Target, a transcriptional regulator from Methanocella: MAEATVEELAGYVSGSVKRKQIVDVLNKNGSETFEALGKLTRTPRNMLEKVLKDMLEKGVIKKQNDAYALTENGVAVVNVLHSMR

Starting nanobody, numbered sequentially along its chain: QVQLQESGGGLVMTGGSLRLSCAVSGRTDGGFVVAWFRQAPGKEREFVSGMFWAGGNTYSADSVKDRFTISRDKTKNTVYLQMNSLKPEDTAVYYCAAFLLGKLVRISRPEEYDYWGQGTQVTVSS

In silico complex, binder last:
């Protein structure tokens, strides 16, 4: 049985400036709406929609009501990246 | 290898408070999670509260999130569980547990934890 790892997800996040920015914002602020994420990361609507859809499918973020937040695995990614200093 | 030692358990009246400590030693320079579990007689071990050591992110079971707070002191390599407004239902052996980050996580699942302390008894009387 193949298993994804936190290290693989960390590479996925850190390999994209936008994915890293979104993760950092959500870690700092807890949750943010689509509009707030666009403003905070300076990301055009079309690009943000595509990036968030992919991050949702990877299980790094979740959507609750009208807001996005990190999943447990998203938080684990942040903590791995912090541990790599 | 990680070693965990709990302390701070005891007897307390309903409504009282206790602070549990978990001293962490060994390899601690990577990403890891430390959590508290508890087990009452005849019941399964249940997740109480946990944290990601590096970032300080915390998670607590719904049943205790308003009364229990997990925290850490990096200089003492110690994790704490502050338990307030204690109830007889909180009576259990409390365990400190840890795992190193690697596989995808389910922080509330005891099978994810590789290292366990010996446990400390908390008894809440009427």
């Amino acid at each position: 049985m193949a298993e994804a790892t936190v290290e693989e997800l960390a590479g996925y996040v850190s390999g994209s400036v936008k994915r890293k920015q979104i993760v950092d914002v959500l870690n700092k602020n807890g949750s943010e709406t689509f509009e707030a994420l666009g403003k905070l990361t300076r990301t055009p609507r079309n690009m943000l929609e595509k990036v968030l859809k992919d991050m949702l499918e990877k299980g790094v973020i979740k959507k609750q009501n009208d807001a996005y937040a990190l999943t447990e695995n998203g938080v684990a990614v942040v903590n791995v990246l912090h541990s790599m200093r | 290898q990680v070693q965990l030692q709990e302390s701070g358990g005891g007897l307390v009246m309903t409504g009282g408070s206790l602070r549990l400590s978990c001293a962490v030693s060994g390899r601690t320079d990577g990403g890891f999670v430390v959590a508290w579990f508890r087990q009452a007689p005849g019941k399964e071990r249940e997740f109480v509260s946990g944290m990601f050591w590096a970032g300080g992110n915390t998670y607590s079971a719904d049943s205790v999130k308003d009364r229990f707070t997990i925290s850490r002191d990096k200089t003492k390599n110690t994790v704490y569980l502050q338990m307030n407004s204690l109830k007889p239902e909180d009576t259990a052996v409390y365990y400190c547990a840890a795992f190193l980050l690697g596989k995808l996580v389910r922080i509330s699942r005891p099978e994810e934890y590789d290292y366990w302390g010996q446990g400390t008894q908390v008894t809440v009387s009427s």

All structures and binding changes here are computed predictions rather than measurements.

## Round 1: Gly31

Is it true that arginine in place of the binder's Gly31 would leave predicted binding unaffected?

Result: No, predicted binding rises. In CDR1, glycine's backbone hydrogen-bonds to target Ser83. Arginine also bonds to Ser83, and its long side chain may engage that helix more fully, although binder Leu101 loses its packing on target Ala76. The swap carries forward.

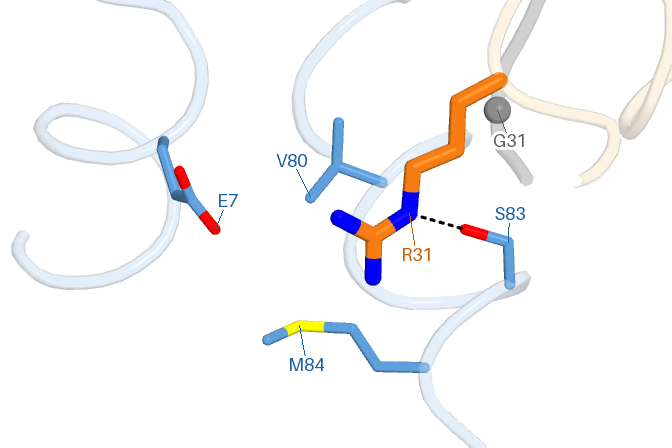
Arginine in place of Gly31 near target Val80 and Ser83, with the old side chain gray, the new one orange and target residues blue. Only one of the repeated predictions is pictured each time, with dashes for its possible hydrogen bonds; the description keeps to bonds found in a majority of the models.

## Round 2: Gly30, Gly55 and Tyr59

With aspartate in place of Gly30, leucine in place of Gly55 and phenylalanine in place of Tyr59, is the binder predicted to be worse than the running best?

Result: No, it is predicted to be far better. Asp30 adds a hydrogen bond to target Ser83. In CDR2, Leu55 keeps glycine's backbone bond to target Asn79 while packing against Val78, Asn79 and His82. Phe59 extends tyrosine's contact with target Glu72 to Val75, and binder Ala54 now meets Asn79. Covering more of the helix with nonpolar groups plausibly helps, but no single swap can take the credit. All three carry forward.

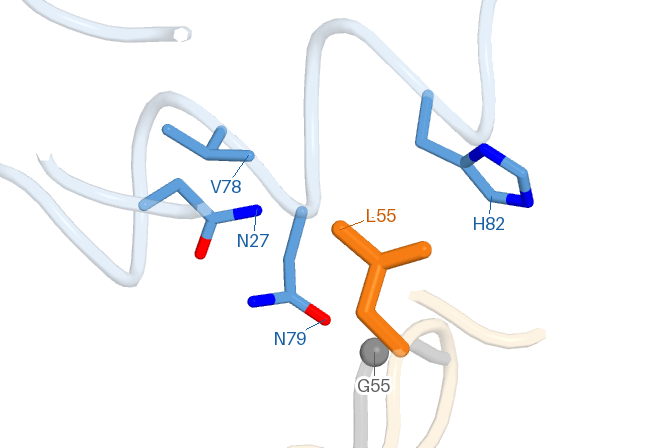
Leucine in place of Gly55, with target Val78, Asn79 and His82.

## Round 3: Phe59

Could tryptophan in place of Phe59 cost the binder some of its predicted grip?

Result: Yes, the modelled grip loosens. Both rings rest against target Glu72 and Val75, so the contacts do not explain the loss. Phe59 stays.

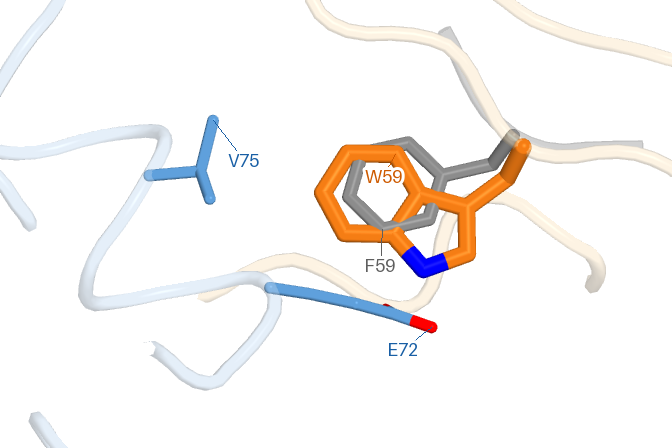
Tryptophan in place of Phe59, with target Glu72 and Val75.

## Round 4: Phe52

Is it true that isoleucine in place of the binder's Phe52 would leave predicted binding unaffected?

Result: No, predicted binding drops sharply. This CDR2 ring lies against target Val75, Ala76 and Asn79, whereas the variant has no reliable pose. A branched side chain may be a poor substitute for a flat ring. Phe52 stays.

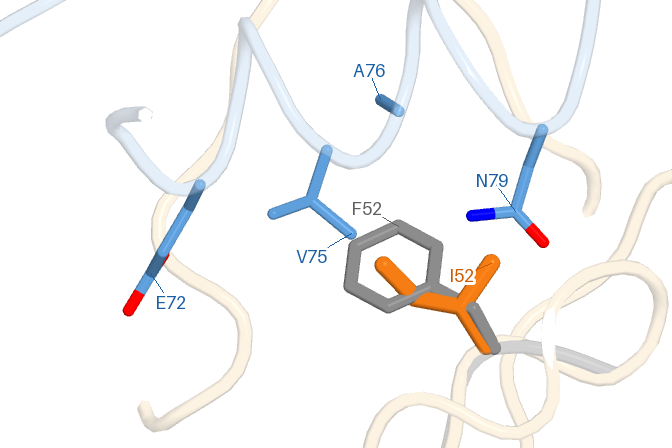
Isoleucine in place of Phe52, overlaid on the earlier pose with target Val75, Ala76 and Asn79.

## Round 5: Gly56, Leu104 and Ile107

With leucine in place of Gly56, isoleucine in place of Leu104 and leucine in place of Ile107, is the binder predicted to be worse than the running best?

Result: Yes, it is predicted to be far worse. Gly56 grazes target Asn79, but Leu56 finds no lasting partner, and binder Ala54 also loses Asn79. In CDR3, position 104 trades target Thr5 and Leu9 for Glu3, keeping Ala4 and Asn73. Position 107 retains its packing and backbone bond to target Glu72. The blame cannot be divided, and none of the swaps is kept.

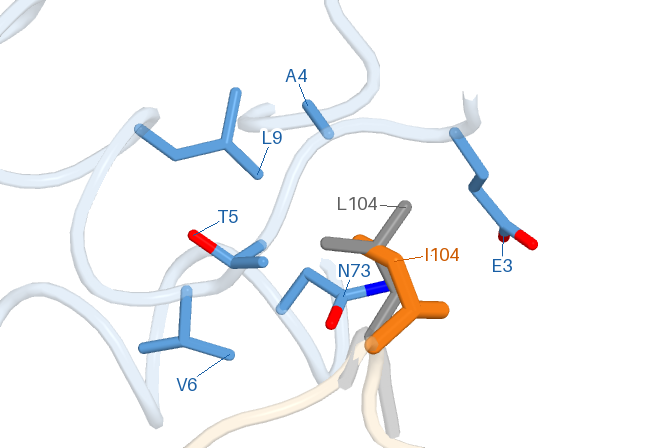
Isoleucine in place of Leu104, with target Glu3, Ala4, Thr5, Leu9 and Asn73.

## Round 6: Leu101

Could glycine in place of Leu101 cost the binder some of its predicted grip?

Result: Yes, the modelled grip loosens greatly. Leu101 only brushes target Ala76 and Val80, yet the variant cannot be placed with confidence. Leucine may support the shape of CDR3, which glycine would make more flexible. Leu101 stays.

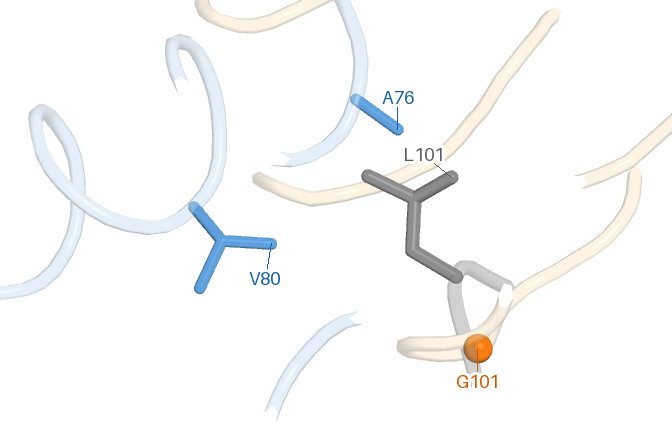
Glycine in place of Leu101, overlaid on the earlier pose with target Ala76 and Val80.

## Round 7: Leu104

Is it true that valine in place of the binder's Leu104 would leave predicted binding unaffected?

Result: No, predicted binding rises. Valine gives up leucine's packing on target Ala4, Thr5, Leu9 and Asn73 and rests on Glu3 instead. Meanwhile, binder Gly102 gains a backbone-to-backbone hydrogen bond with target Glu7, and binder Arg106 forms a salt bridge with Glu3. The smaller side chain seems to let CDR3 settle into these polar contacts. Val104 carries forward.

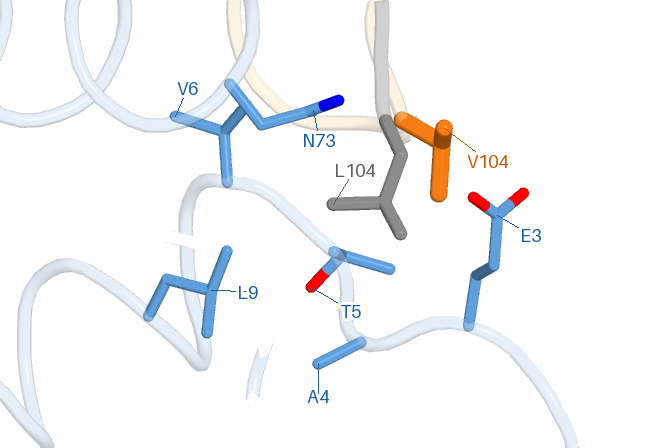
Valine in place of Leu104, with target Glu3, Ala4, Thr5, Leu9 and Asn73.

## Round 8: Ala54, Leu55 and Ile107

With glutamate in place of Ala54, histidine in place of Leu55 and arginine in place of Ile107, is the binder predicted to be worse than the running best?

Result: Yes, it is predicted to be far worse, with no dependable pose. The original residues pack against target Asn79, Val78, His82 and Glu72. Polar replacements may suit those contacts poorly, though their separate effects are unknown. All three are dropped.

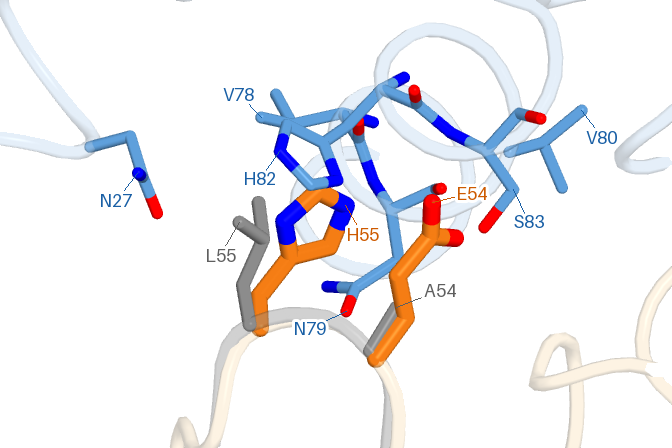
Histidine in place of Leu55 and glutamate in place of Ala54, overlaid on the earlier pose with target Val78, Asn79 and His82.

## Round 9: Phe52

Could tyrosine in place of Phe52 cost the binder some of its predicted grip?

Result: Yes, the modelled grip loosens greatly. Tyrosine keeps the ring's contacts with target Val75, Ala76 and Asn79 and adds a hydrogen bond to the backbone of Glu72. However, binder Phe59 loses its packing on Glu72, so accommodating the hydroxyl may disturb the surrounding fit. Phe52 stays.

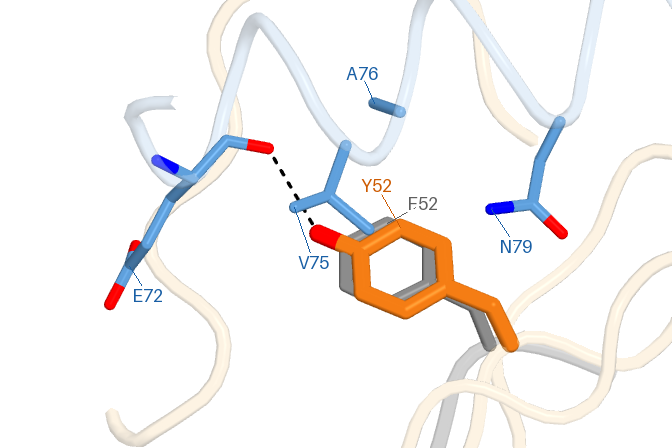
Tyrosine in place of Phe52, with target Glu72, Val75, Ala76 and Asn79.

## Round 10: Leu55

Is it true that proline in place of the binder's Leu55 would leave predicted binding unaffected?

Result: No, predicted binding drops steeply, and the pose becomes uncertain. Proline lacks leucine's reach and restricts the backbone, which probably endangers both the packing on target Val78 and His82 and the bond to Asn79. Leu55 stays.

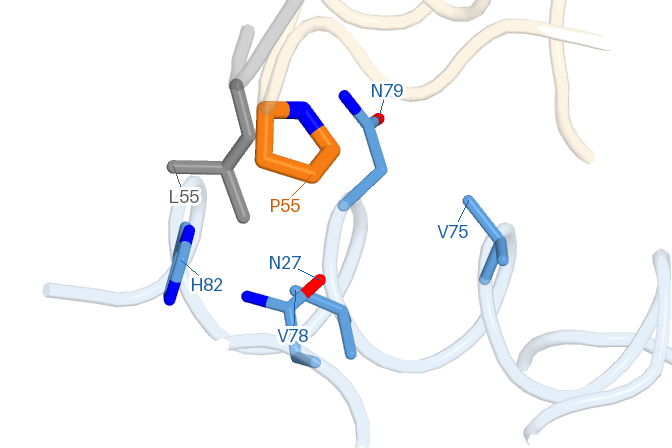
Proline in place of Leu55, with target Val78, Asn79 and His82.

## Round 11: Arg31

With tyrosine in place of Arg31, is the binder predicted to be worse than the running best?

Result: Yes, it is predicted to be far worse. Arg31 by now packs against target Val80 and Ser83. Tyrosine does the same, and binder Leu101 even regains target Ala76, so the contacts leave the drop unexplained. Arg31 stays.

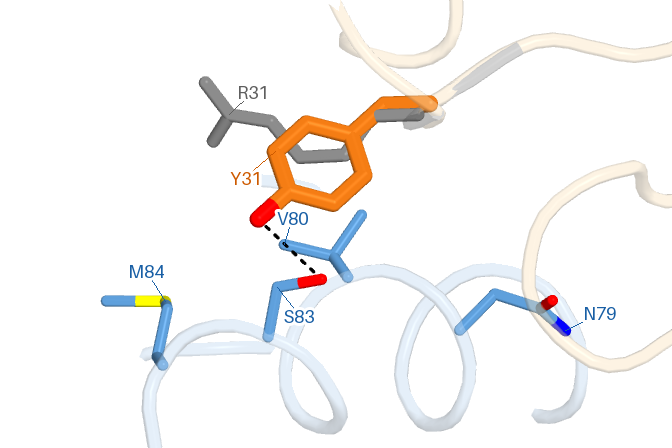
Tyrosine in place of Arg31, with target Val80 and Ser83.

## Round 12: Phe52

Could asparagine in place of Phe52 cost the binder some of its predicted grip?

Result: Yes, the modelled grip loosens greatly, and no trustworthy pose emerges. A small polar amide probably cannot cover target Val75, Ala76 and Asn79 as the ring does. The swap is dropped.

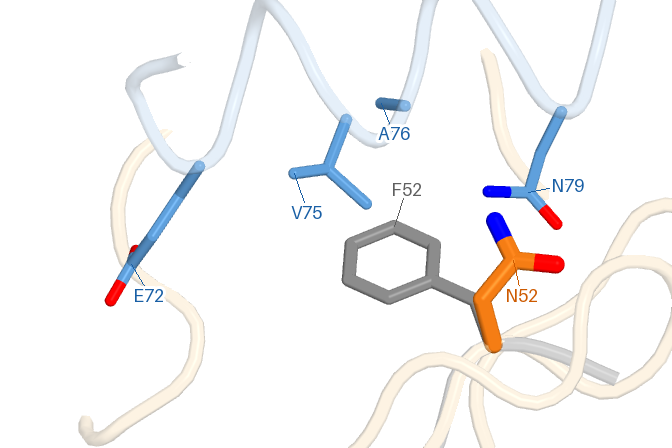
Asparagine in place of Phe52, overlaid on the earlier pose with target Val75, Ala76 and Asn79.

## Round 13: Val105

Is it true that tyrosine in place of the binder's Val105 would leave predicted binding unaffected?

Result: No, predicted binding falls a long way. Tyrosine meets target Val6 but loses valine's backbone bond to Asn73. The links from binder Gly102 to target Glu7 and from binder Arg106 to target Glu3 also vanish, suggesting that the bulky ring displaces CDR3. Val105 stays.

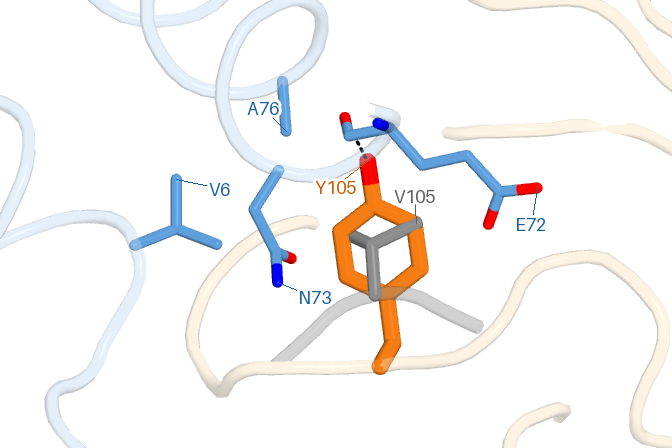
Tyrosine in place of Val105, with target Val6 and Asn73.

## Round 14: Arg106

With alanine in place of Arg106, is the binder predicted to be worse than the running best?

Result: Yes, it is predicted to be far worse. Short, uncharged alanine only skims target Glu72 and cannot form the salt bridge to Glu3, the likely source of the loss. Arg106 stays.

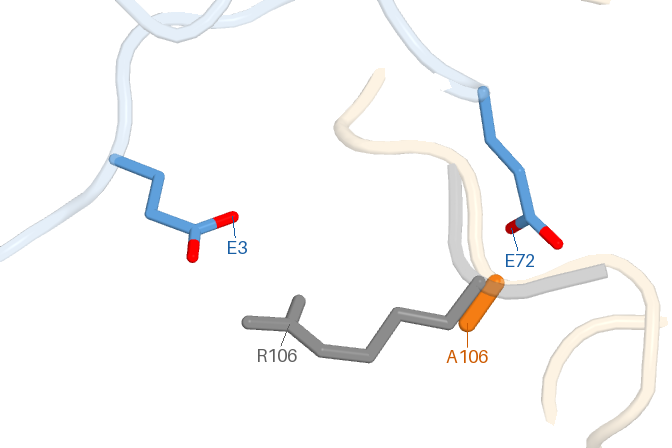
Alanine in place of Arg106, with target Glu3 and Glu72.

## Round 15: Phe52, Phe59 and Gly102

Could tyrosine in place of Phe52, methionine in place of Phe59 and serine in place of Gly102 cost the binder some of its predicted grip?

Result: Yes, the modelled grip loosens greatly. Tyr52 again bonds to target Glu72, but Met59 scarcely reaches Glu72 and loses Val75. Ser102 forfeits glycine's backbone bonds to target Val6 and Glu7. Binder Val105 gains target Ala76, while binder Ile107 stops packing on Glu72. Tyr52 alone already brings a large predicted loss, so the other swaps' shares are unclear. None is kept.

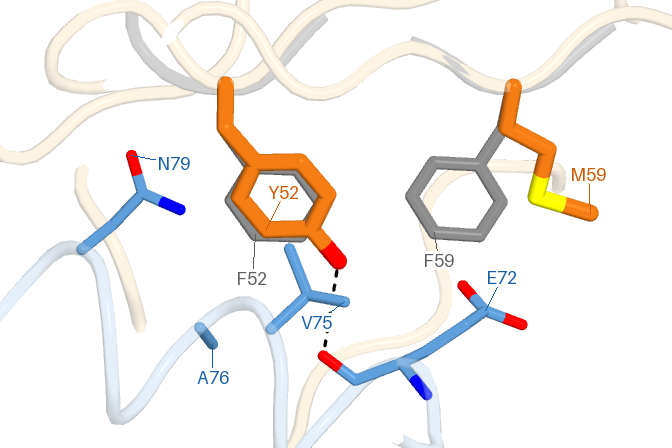
Tyrosine in place of Phe52 and methionine in place of Phe59, with target Glu72, Val75, Ala76 and Asn79.

## Round 16: Phe52

Is it true that methionine in place of the binder's Phe52 would leave predicted binding unaffected?

Result: No, predicted binding drops heavily, with no credible pose. Methionine is nonpolar but flexible, so the patch at target Val75, Ala76 and Asn79 appears to need phenylalanine's particular shape. Phe52 stays.

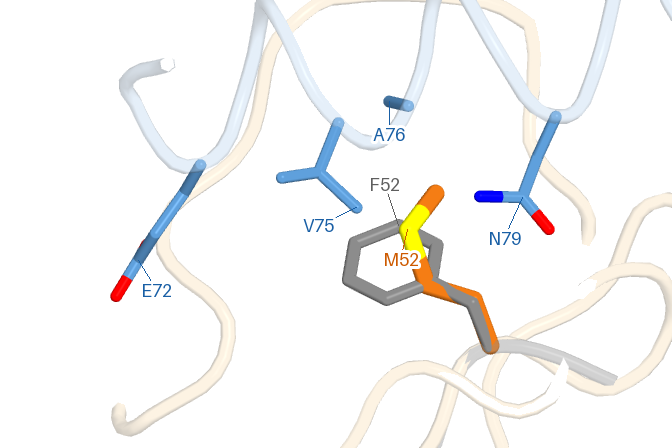
Methionine in place of Phe52, overlaid on the earlier pose with target Val75, Ala76 and Asn79.

## What the predictions favor

The best design comes from round 7 and carries Asp30, Arg31, Leu55, Phe59 and Val104. It has a confidently modelled interface and is predicted to bind far better than the start.

Final sequence: QVQLQESGGGLVMTGGSLRLSCAVSGRTDDRFVVAWFRQAPGKEREFVSGMFWALGNTFSADSVKDRFTISRDKTKNTVYLQMNSLKPEDTAVYYCAAFLLGKVVRISRPEEYDYWGQGTQVTVSS

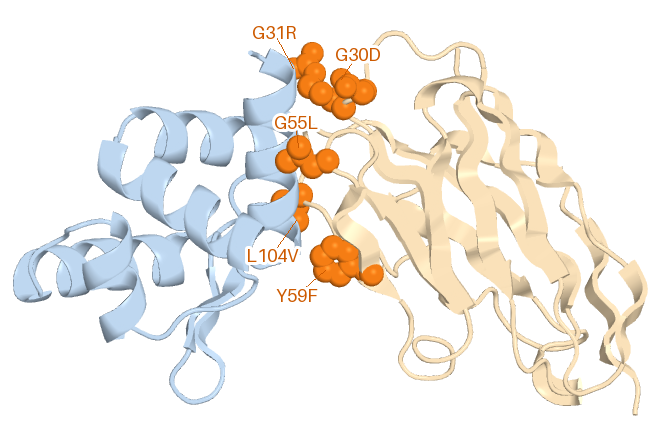
The final complex, with the target pale blue, the binder pale orange and side chains that differ from the start as orange spheres.

Along the target helix from Glu72 to Ser83, the predictions favor closely fitted nonpolar side chains from the binder: phenylalanine at 52 above all, with leucine at 55 and 101 and phenylalanine at 59. Arg31 and the hydrogen-bonding Asp30 meet the Ser83 end. Binder Asn57, never varied, bonds to target Asn27 and Asn79.

In CDR3, they favor a compact valine at 104 and 105 and a positive Arg106 facing target Glu3. The best design also keeps backbone bonds from Gly102 to target Val6 and Glu7, from Val105 to Asn73, and from Ile107 to Glu72.

They argue against replacing Phe52, even with tyrosine, and against tyrosine at 31 or 105, proline at 55, tryptophan at 59, glycine at 101 and alanine at 106.